A binder for this site on the Stress responsive A/B Barrel Domain from Gammaproteobacteria faces a mixed surface, where nonpolar side chains lie among acidic and basic ones. Covering the nonpolar groups releases water, but covering a charge without offering it a partner costs energy.

The target sequence is: MMKHIVLLQFKESLTAQEIKEAFILLEGLGKTIPQIKSFKCGKYDSNEGMNHGFEYGFEIEFDNAEDRDIYLFHPDHVAVAGKVIPLLKNGTDSLMAFDYDPTKGL

The starting design, a 79-residue minibinder, is: SLEALEELFEYLEDAVEYLIVLKRRLIRLGRRNGNGGSRRFRRYVRLFLESVPRVLRNFEEEYERILRNGGSSSSSSSQ

Computed backbone of the complex, before any changes:
Amino acid sequence: MMKHIVLLQFKESLTAQEIKEAFILLEGLGKTIPQIKSFKCGKYDSNEGMNHGFEYGFEIEFDNAEDRDIYLFHPDHVAVAGKVIPLLKNGTDSLMAFDYDPTKGL
Amino acid sequence: SLEALEELFEYLEDAVEYLIVLKRRLIRLGRRNGNGGSRRFRRYVRLFLESVPRVLRNFEEEYERILRNGGSSSSSSSQ
Repeated sequence: MMKHIVLLQFKESLTAQEIKEAFILLEGLGKTIPQIKSFKCGKYDSNEGMNHGFEYGFEIEFDNAEDRDIYLFHPDHVAVAGKVIPLLKNGTDSLMAFDYDPTKGL
Repeated sequence: SLEALEELFEYLEDAVEYLIVLKRRLIRLGRRNGNGGSRRFRRYVRLFLESVPRVLRNFEEEYERILRNGGSSSSSSSQ
């Protein structure tokens, strides 16, 4: 199993609707990339305030690291990423990715 | 307008930056496979090569969007 967690900081000028449309594009990848087993997304929801300006995120589950790499290089994913990254405050500096296998532990 | 051109250039810079990130990932994967000749590695290379034209089409679409929006916001809706 492989979890792919992505945190995003959008430009302040984007509306909630424009952000929602970006996540609709990301969720739509599950229709054309069979390696995507689960997609979930949401807004930061904590009074702790330790998100460093990353107000949104999504999580994708894959069967393994090889399927995650197929997704990363998939033309449909790259096309959607190429539409989403320009919406971020500071390009790829406003994208934090964290991938791990929760069945392996440390 | 100048603001629209600046937006377009920023879009291009972000898209190119992402391609560079993916290229670096691909290079790292090739080093782990030793000779870079594995079936899995060749599949990643093929996928990446198919992805590059998609980014260029995204840029072309963004340019066309900017031209449409900059050319006729109020005068064409006289109804």

The structures here are computed rather than measured, so read every effect on binding as a prediction.

The binder presents two helices. The first runs from the target's Pro86 to its Phe73, and the second lies along target residues from Glu66 to Lys83. Each variant is made from the running best and compared with it.

The first variant carries D14L, and computed binding goes up. In the binder's first helix, Asp14 lies against the target's Ile85 and Pro86, while leucine touches only Pro86. The gain probably comes from taking a charge off a nonpolar surface, which is a poor substitute for water. This variant becomes the running best.

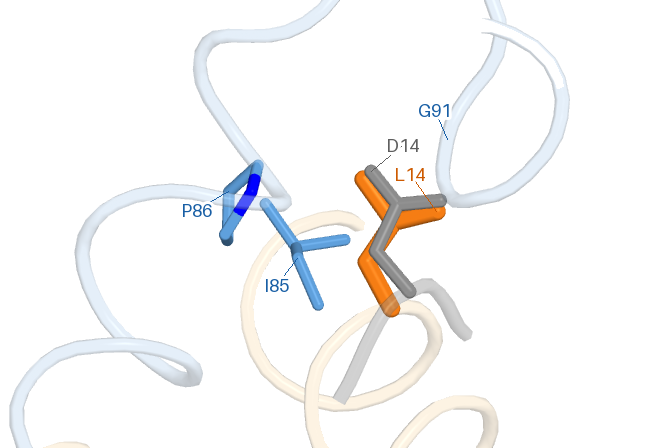
D14L near the target's Ile85, Pro86 and Gly91, with the old side chain in gray, the new one in orange and target residues in blue. Dashes in these pictures mark polar contacts in a single prediction; the text goes by what most predictions agree on, which may be fewer bonds.

R40H, in the second helix, leaves computed binding about the same. Histidine still touches the target's Glu66 but gives up arginine's salt bridge, while the binder's Tyr44 gains a hydrogen bond to the Glu66 backbone. Either the new bond compensates or the salt bridge is worth little. Arg40 stays.

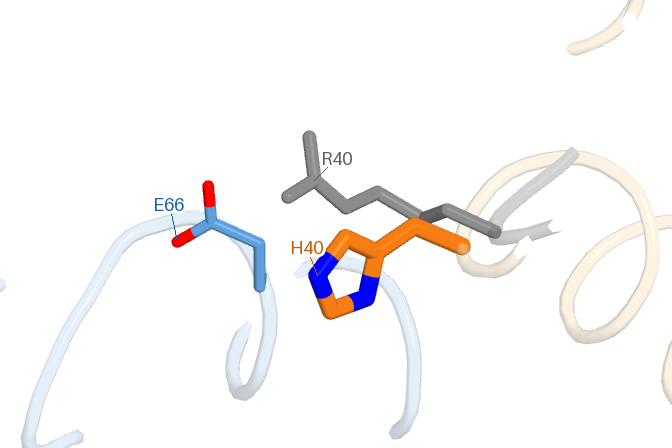
R40H beside the target's Glu66.

Together, R25M and L26V are predicted to impair binding. Both first-helix positions keep touching the target's Phe73, and methionine also reaches its Leu72. Elsewhere, the binder's Tyr18 shifts from target His77 to Val78, and Arg43 replaces Arg40 as the partner of target Glu66. The smaller valine may cover Phe73 less well, but neither mutation is tested alone, and both are dropped.

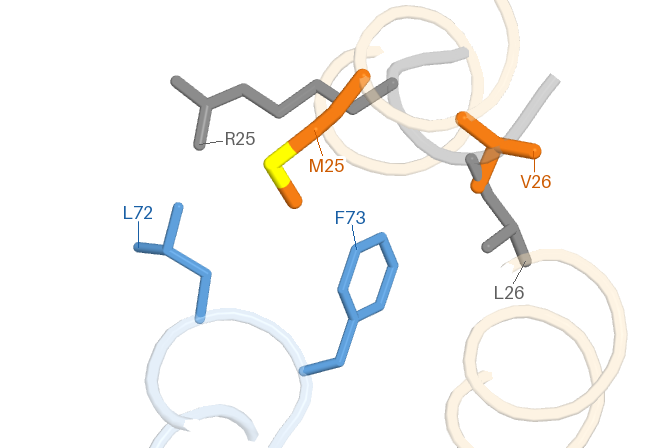
R25M and L26V with the target's Leu72 and Phe73.

Combining Y18I, V21N and R54F is predicted to destabilize the complex severely, leaving no reliable binding arrangement. In the running best, Tyr18 spans the target's His77, Ala81 and Ile85, Val21 grazes its Thr92, and Arg54 forms a salt bridge with its Asp76. Losing both a broad aromatic contact and a charge pair could explain the result.

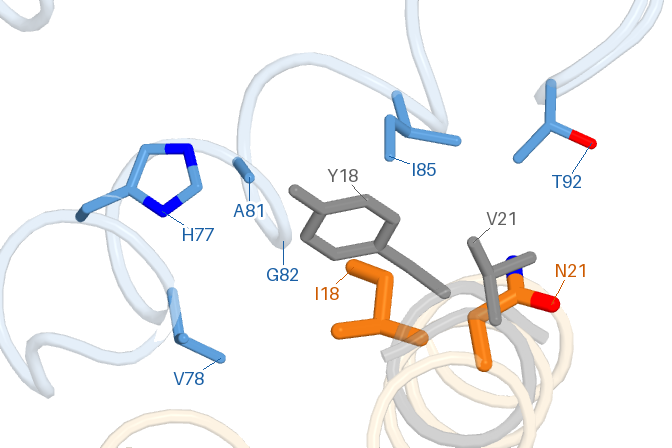
Y18I and V21N, laid onto the earlier design's pose, near the target's His77, Ala81, Ile85 and Thr92.

With Y11L, L22V and Y44F, computed binding goes down sharply, and the binder's placement becomes uncertain. Beforehand, Tyr11 meets the target's Lys83 and Pro86, Leu22 its Phe73 and Val78, and Tyr44 its Asp69, Ile70 and Phe73. Valine is shorter than leucine and less suited to a helix, which makes L22V a plausible cause, though an unproven one.

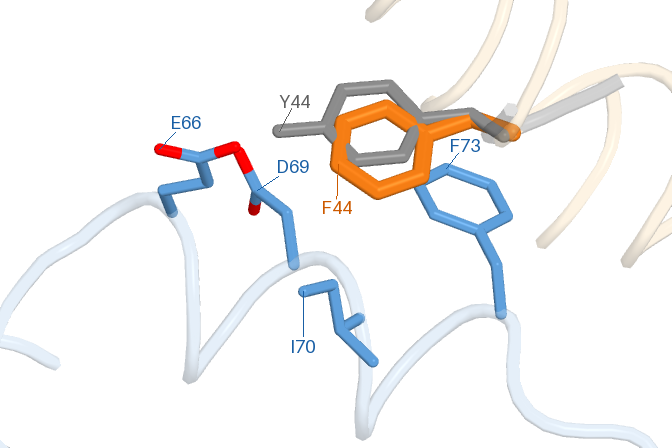
Y44F near the target's Glu66, Asp69, Ile70 and Phe73.

The set V21I, L29I and S77L is predicted to improve binding. The binder's Ile21 rests on target Thr92, which valine only brushed, and Ile29 keeps leucine's contact with target Phe73. In the binder's tail, Ser77 has no lasting partner, whereas leucine reaches the target's Glu21, Ala22, Lys83 and Leu87. Added nonpolar contact is a likely benefit, though credit belongs to the set, which enters the running best.

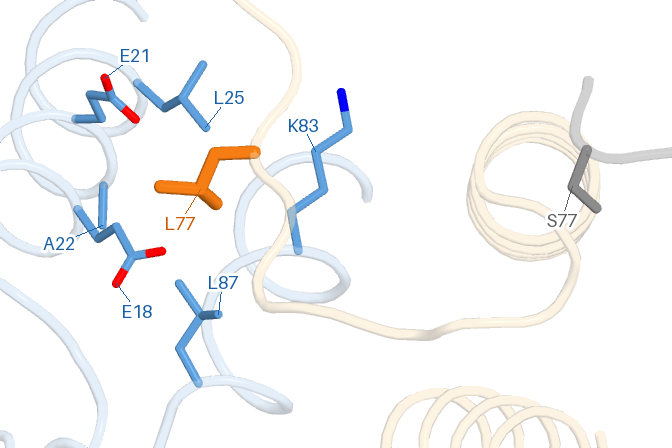
S77L, with the old binder laid onto the new pose, near the target's Glu21, Ala22, Lys83 and Leu87.

Pairing R32E with R40T is predicted to impair binding greatly. Binder loop position 32 has no stable target contact with either side chain, and threonine at 40 still touches target Glu66. Farther away, the binder's Asn58 and Glu61 lose target Lys83, and its Leu77 loses target Glu21. The local contacts do not explain this, although removing positive charge near an acidic region may matter. Neither mutation is kept.

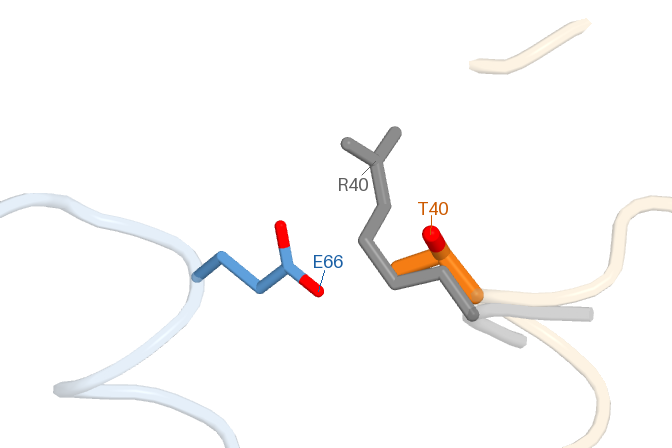
R40T next to the target's Glu66.

Y11A and Y44L are jointly predicted to stabilize the complex. The binder's Ala11 still touches target Pro86, and Leu44 retains tyrosine's contacts with target Asp69, Ile70 and Phe73. Binder Val55 gains target Val78, while Arg54 leaves target Pro75, Asn58 loses its hydrogen bond to the target's Ala79 backbone, and Glu61 loses a salt bridge to target Lys83. Smaller side chains may let the helices settle differently. Both mutations join the running best.

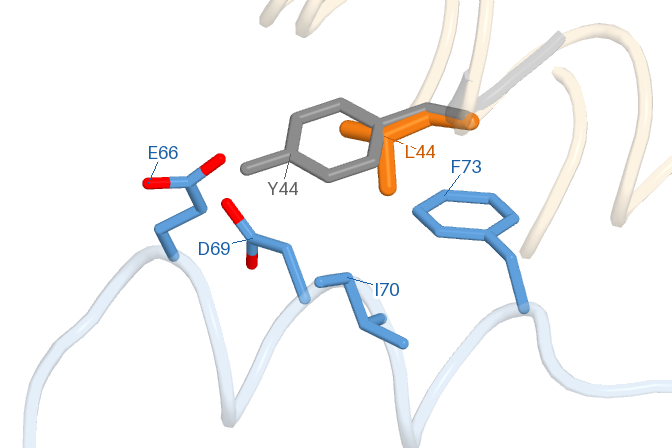
Y44L among the target's Glu66, Asp69, Ile70 and Phe73.

Introducing E13A and S73P makes no appreciable difference to computed binding. Neither binder position, one in the first helix and one in the tail, holds a target contact before or after, which fits the outcome. The running best stands.

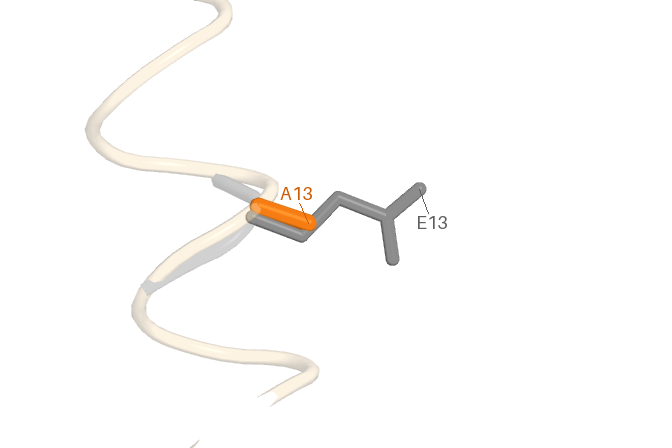
E13A, with no target residue close enough to be drawn.

For Y18L with L22W, computed binding goes down steeply, and no dependable complex emerges. Leucine lacks the ring that the binder's Tyr18 lays across target His77, Ala81 and Ile85. Tryptophan may be too bulky for the space Leu22 fills beside target Phe73 and Val78. Position 22 may need a close fit, but the size changes tried there both come with other mutations.

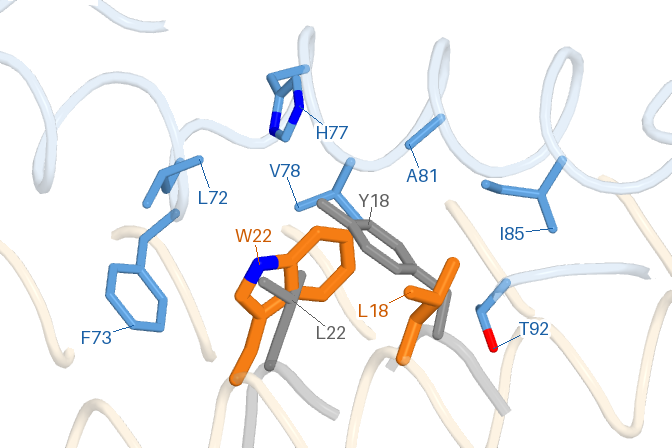
L22W and Y18L near the target's Phe73, His77, Val78, Ala81 and Ile85.

R43M plus L44F is predicted to destabilize the complex. Both second-helix positions keep their partners: target Ile70 for methionine, and target Asp69, Ile70 and Phe73 for phenylalanine. The contacts therefore leave the loss unexplained, and show that touching the same residues need not mean fitting equally well. The pair is set aside.

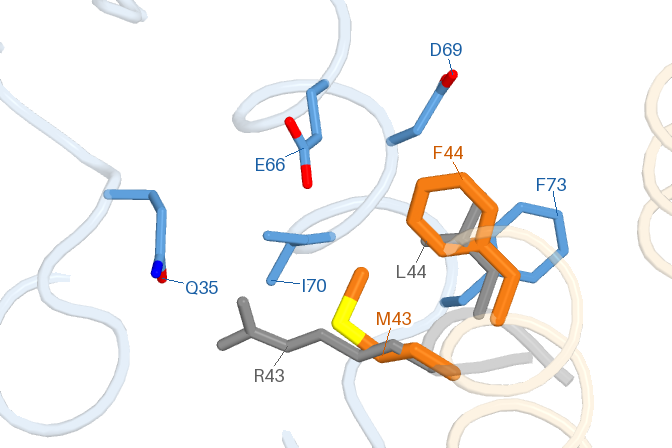
L44F and R43M with the target's Gln35, Asp69, Ile70 and Phe73.

A variant with L26E, R43P and V55P is predicted to impair binding drastically, and cannot be placed with confidence. Glutamate puts a charge where the binder's Leu26 meets target Phe73. The prolines replace Arg43, against target Ile70, and Val55, against target Val78. Proline lacks a backbone hydrogen-bond donor, so these mutations probably distort the second helix.

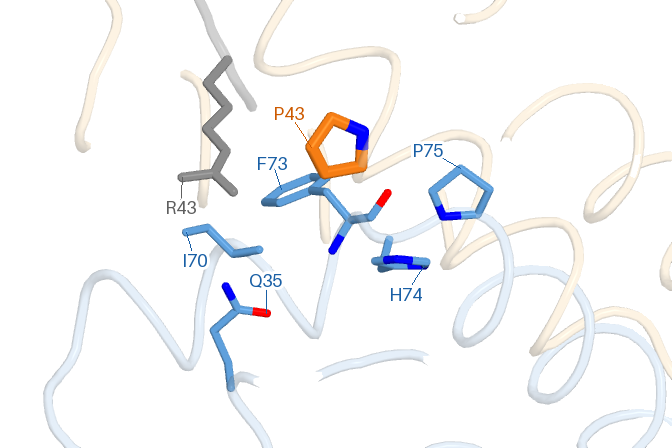
R43P, laid onto the earlier design's pose, near the target's Ile70, Phe73 and Pro75.

When I29K, R43E and S51E are combined, computed binding goes down a long way, with no trustworthy pose. The binder's Ile29 and Arg43 normally touch target Phe73 and Ile70. Its Ser51 forms a hydrogen bond to the Phe73 backbone and sits against target Val78. New charges on these largely nonpolar surfaces would be costly to bury, and glutamate may also crowd serine's space.

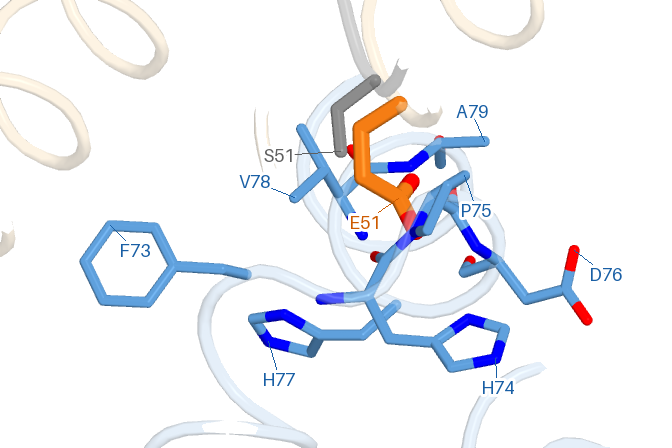
S51E, laid onto the earlier design's pose, near the target's Phe73, Pro75, Asp76 and Val78.

L26F, L47I and S51A are predicted to destabilize the complex greatly, again leaving its geometry unresolved. Phenylalanine adds bulk beside target Phe73, isoleucine reshapes the binder's Leu47 contact with target Ile70, Phe73 and Pro75, and alanine removes the hydrogen-bonding hydroxyl of Ser51. All the new side chains are nonpolar, which suggests that hydrophobicity alone is not enough here.

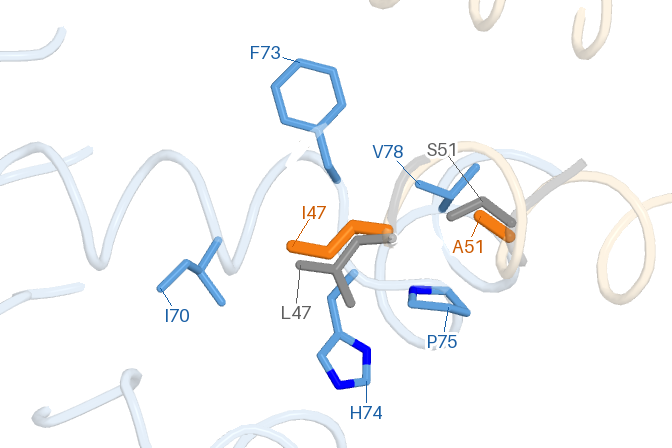
L47I and S51A, laid onto the earlier design's pose, near the target's Ile70, Phe73, Pro75 and Val78.

The mutations L14M, Y18V and L77Y bring a large drop in computed binding. The binder's Met14 extends beyond target Pro86 to Ile85 and Gly91, but Val18 only skims Ile85, losing target His77 and Ala81. Binder Tyr77 holds none of leucine's contacts with target Ala22, Leu25, Lys83 and Leu87, and binder Leu22 and Val55 both leave target Val78. These losses apparently outweigh methionine's longer reach.

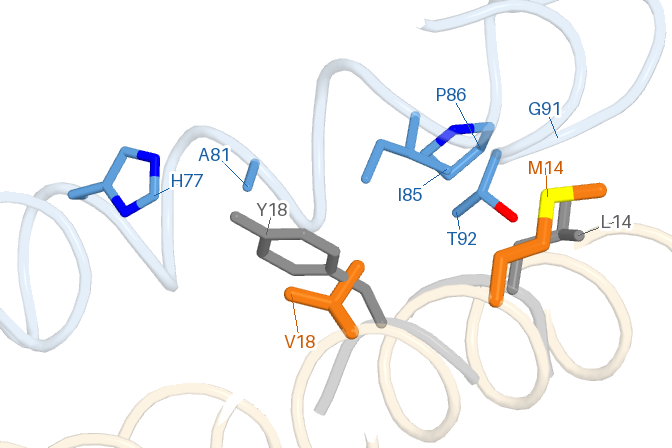
Y18V and L14M near the target's His77, Ala81, Ile85, Pro86 and Gly91.

L26K alongside R40L is predicted to impair binding severely, and the model finds no convincing placement. Lysine brings a charge to the binder position facing target Phe73, while leucine cannot form the salt bridge with target Glu66. Since histidine gives up that bridge without a net penalty, L26K is the likelier cause.

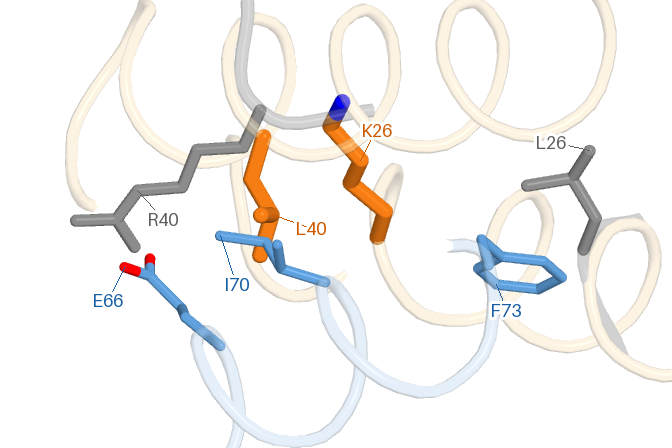
R40L and L26K with the target's Glu66, Ile70 and Phe73.

Under E17D, R40T and L44Y, computed binding holds roughly level. Binder position 17 has no persistent contact either way, Thr40 swaps the salt bridge with target Glu66 for a hydrogen bond, and Tyr44 touches the same target residues as leucine. This suggests that positions 40 and 44 have some latitude, and casts suspicion on R32E in the earlier pairing with R40T, though the background differs. The running best is unchanged.

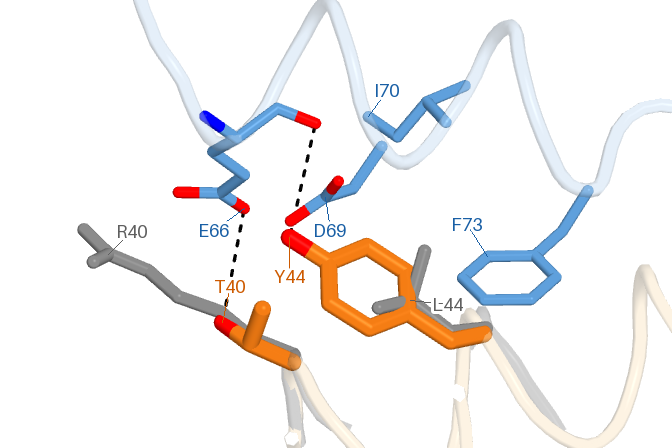
L44Y and R40T near the target's Glu66, Asp69, Ile70 and Phe73.

With L47W and S51M, computed binding goes down heavily, and no credible arrangement remains. Both side chains grow where the second helix lies close to target Phe73, Pro75 and Val78, so crowding is a reasonable inference. Methionine also cannot make serine's hydrogen bond to the target backbone.

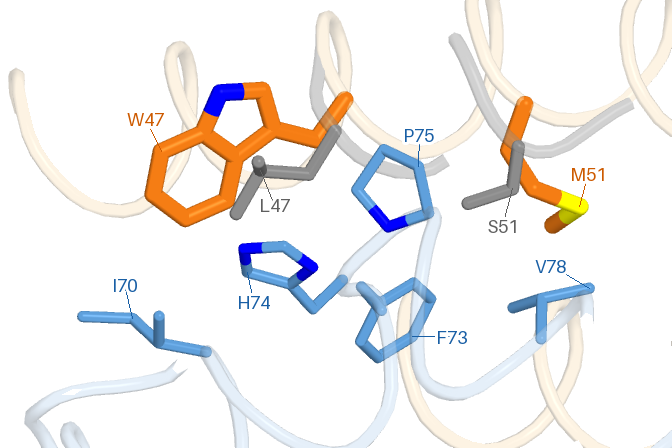
L47W and S51M, laid onto the earlier design's pose, near the target's Ile70, Phe73, Pro75 and Val78.

The overall best design carries Y11A, D14L, V21I, L29I, Y44L and S77L. It is predicted to bind far better than the start, and its interface is modeled with confidence.

Its sequence is: SLEALEELFEALELAVEYLIILKRRLIRIGRRNGNGGSRRFRRLVRLFLESVPRVLRNFEEEYERILRNGGSSSSSLSQ

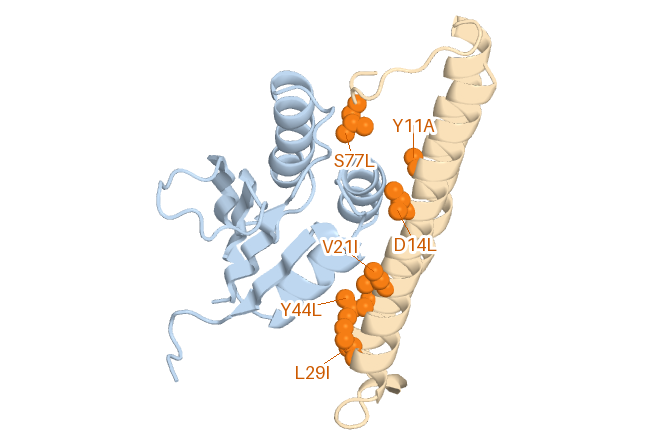
The whole final complex, with the target in pale blue, the binder in pale orange and the side chains that differ from the start as orange spheres.

The predictions favor a closely fitted, mostly nonpolar surround for the target's Phe73, built from binder Leu22, Leu26, Ile29, Leu44, Leu47 and Phe48, with Arg25 alongside. They favor a small hydrogen-bond donor at binder position 51 for the Phe73 backbone, and tyrosine at 18 across target His77, Ala81 and Ile85. Leucine at binder position 14, beside target Pro86, is the one gain traced to a single mutation. Alanine at 11, isoleucine at 21 and a tail leucine at 77, reaching target Leu25 and Leu87, are supported as parts of sets.

At the rim, the favored design pairs Arg54 with target Asp76 and Arg40 with target Glu66, though other polar residues can serve at 40. The predictions argue against new charges near Phe73, prolines inside the second helix, large size changes at binder positions 22, 47 and 51, and smaller aliphatic replacements for Tyr18. Most of these cautions rest on combined mutations, so they say more about each region than about any single substitution.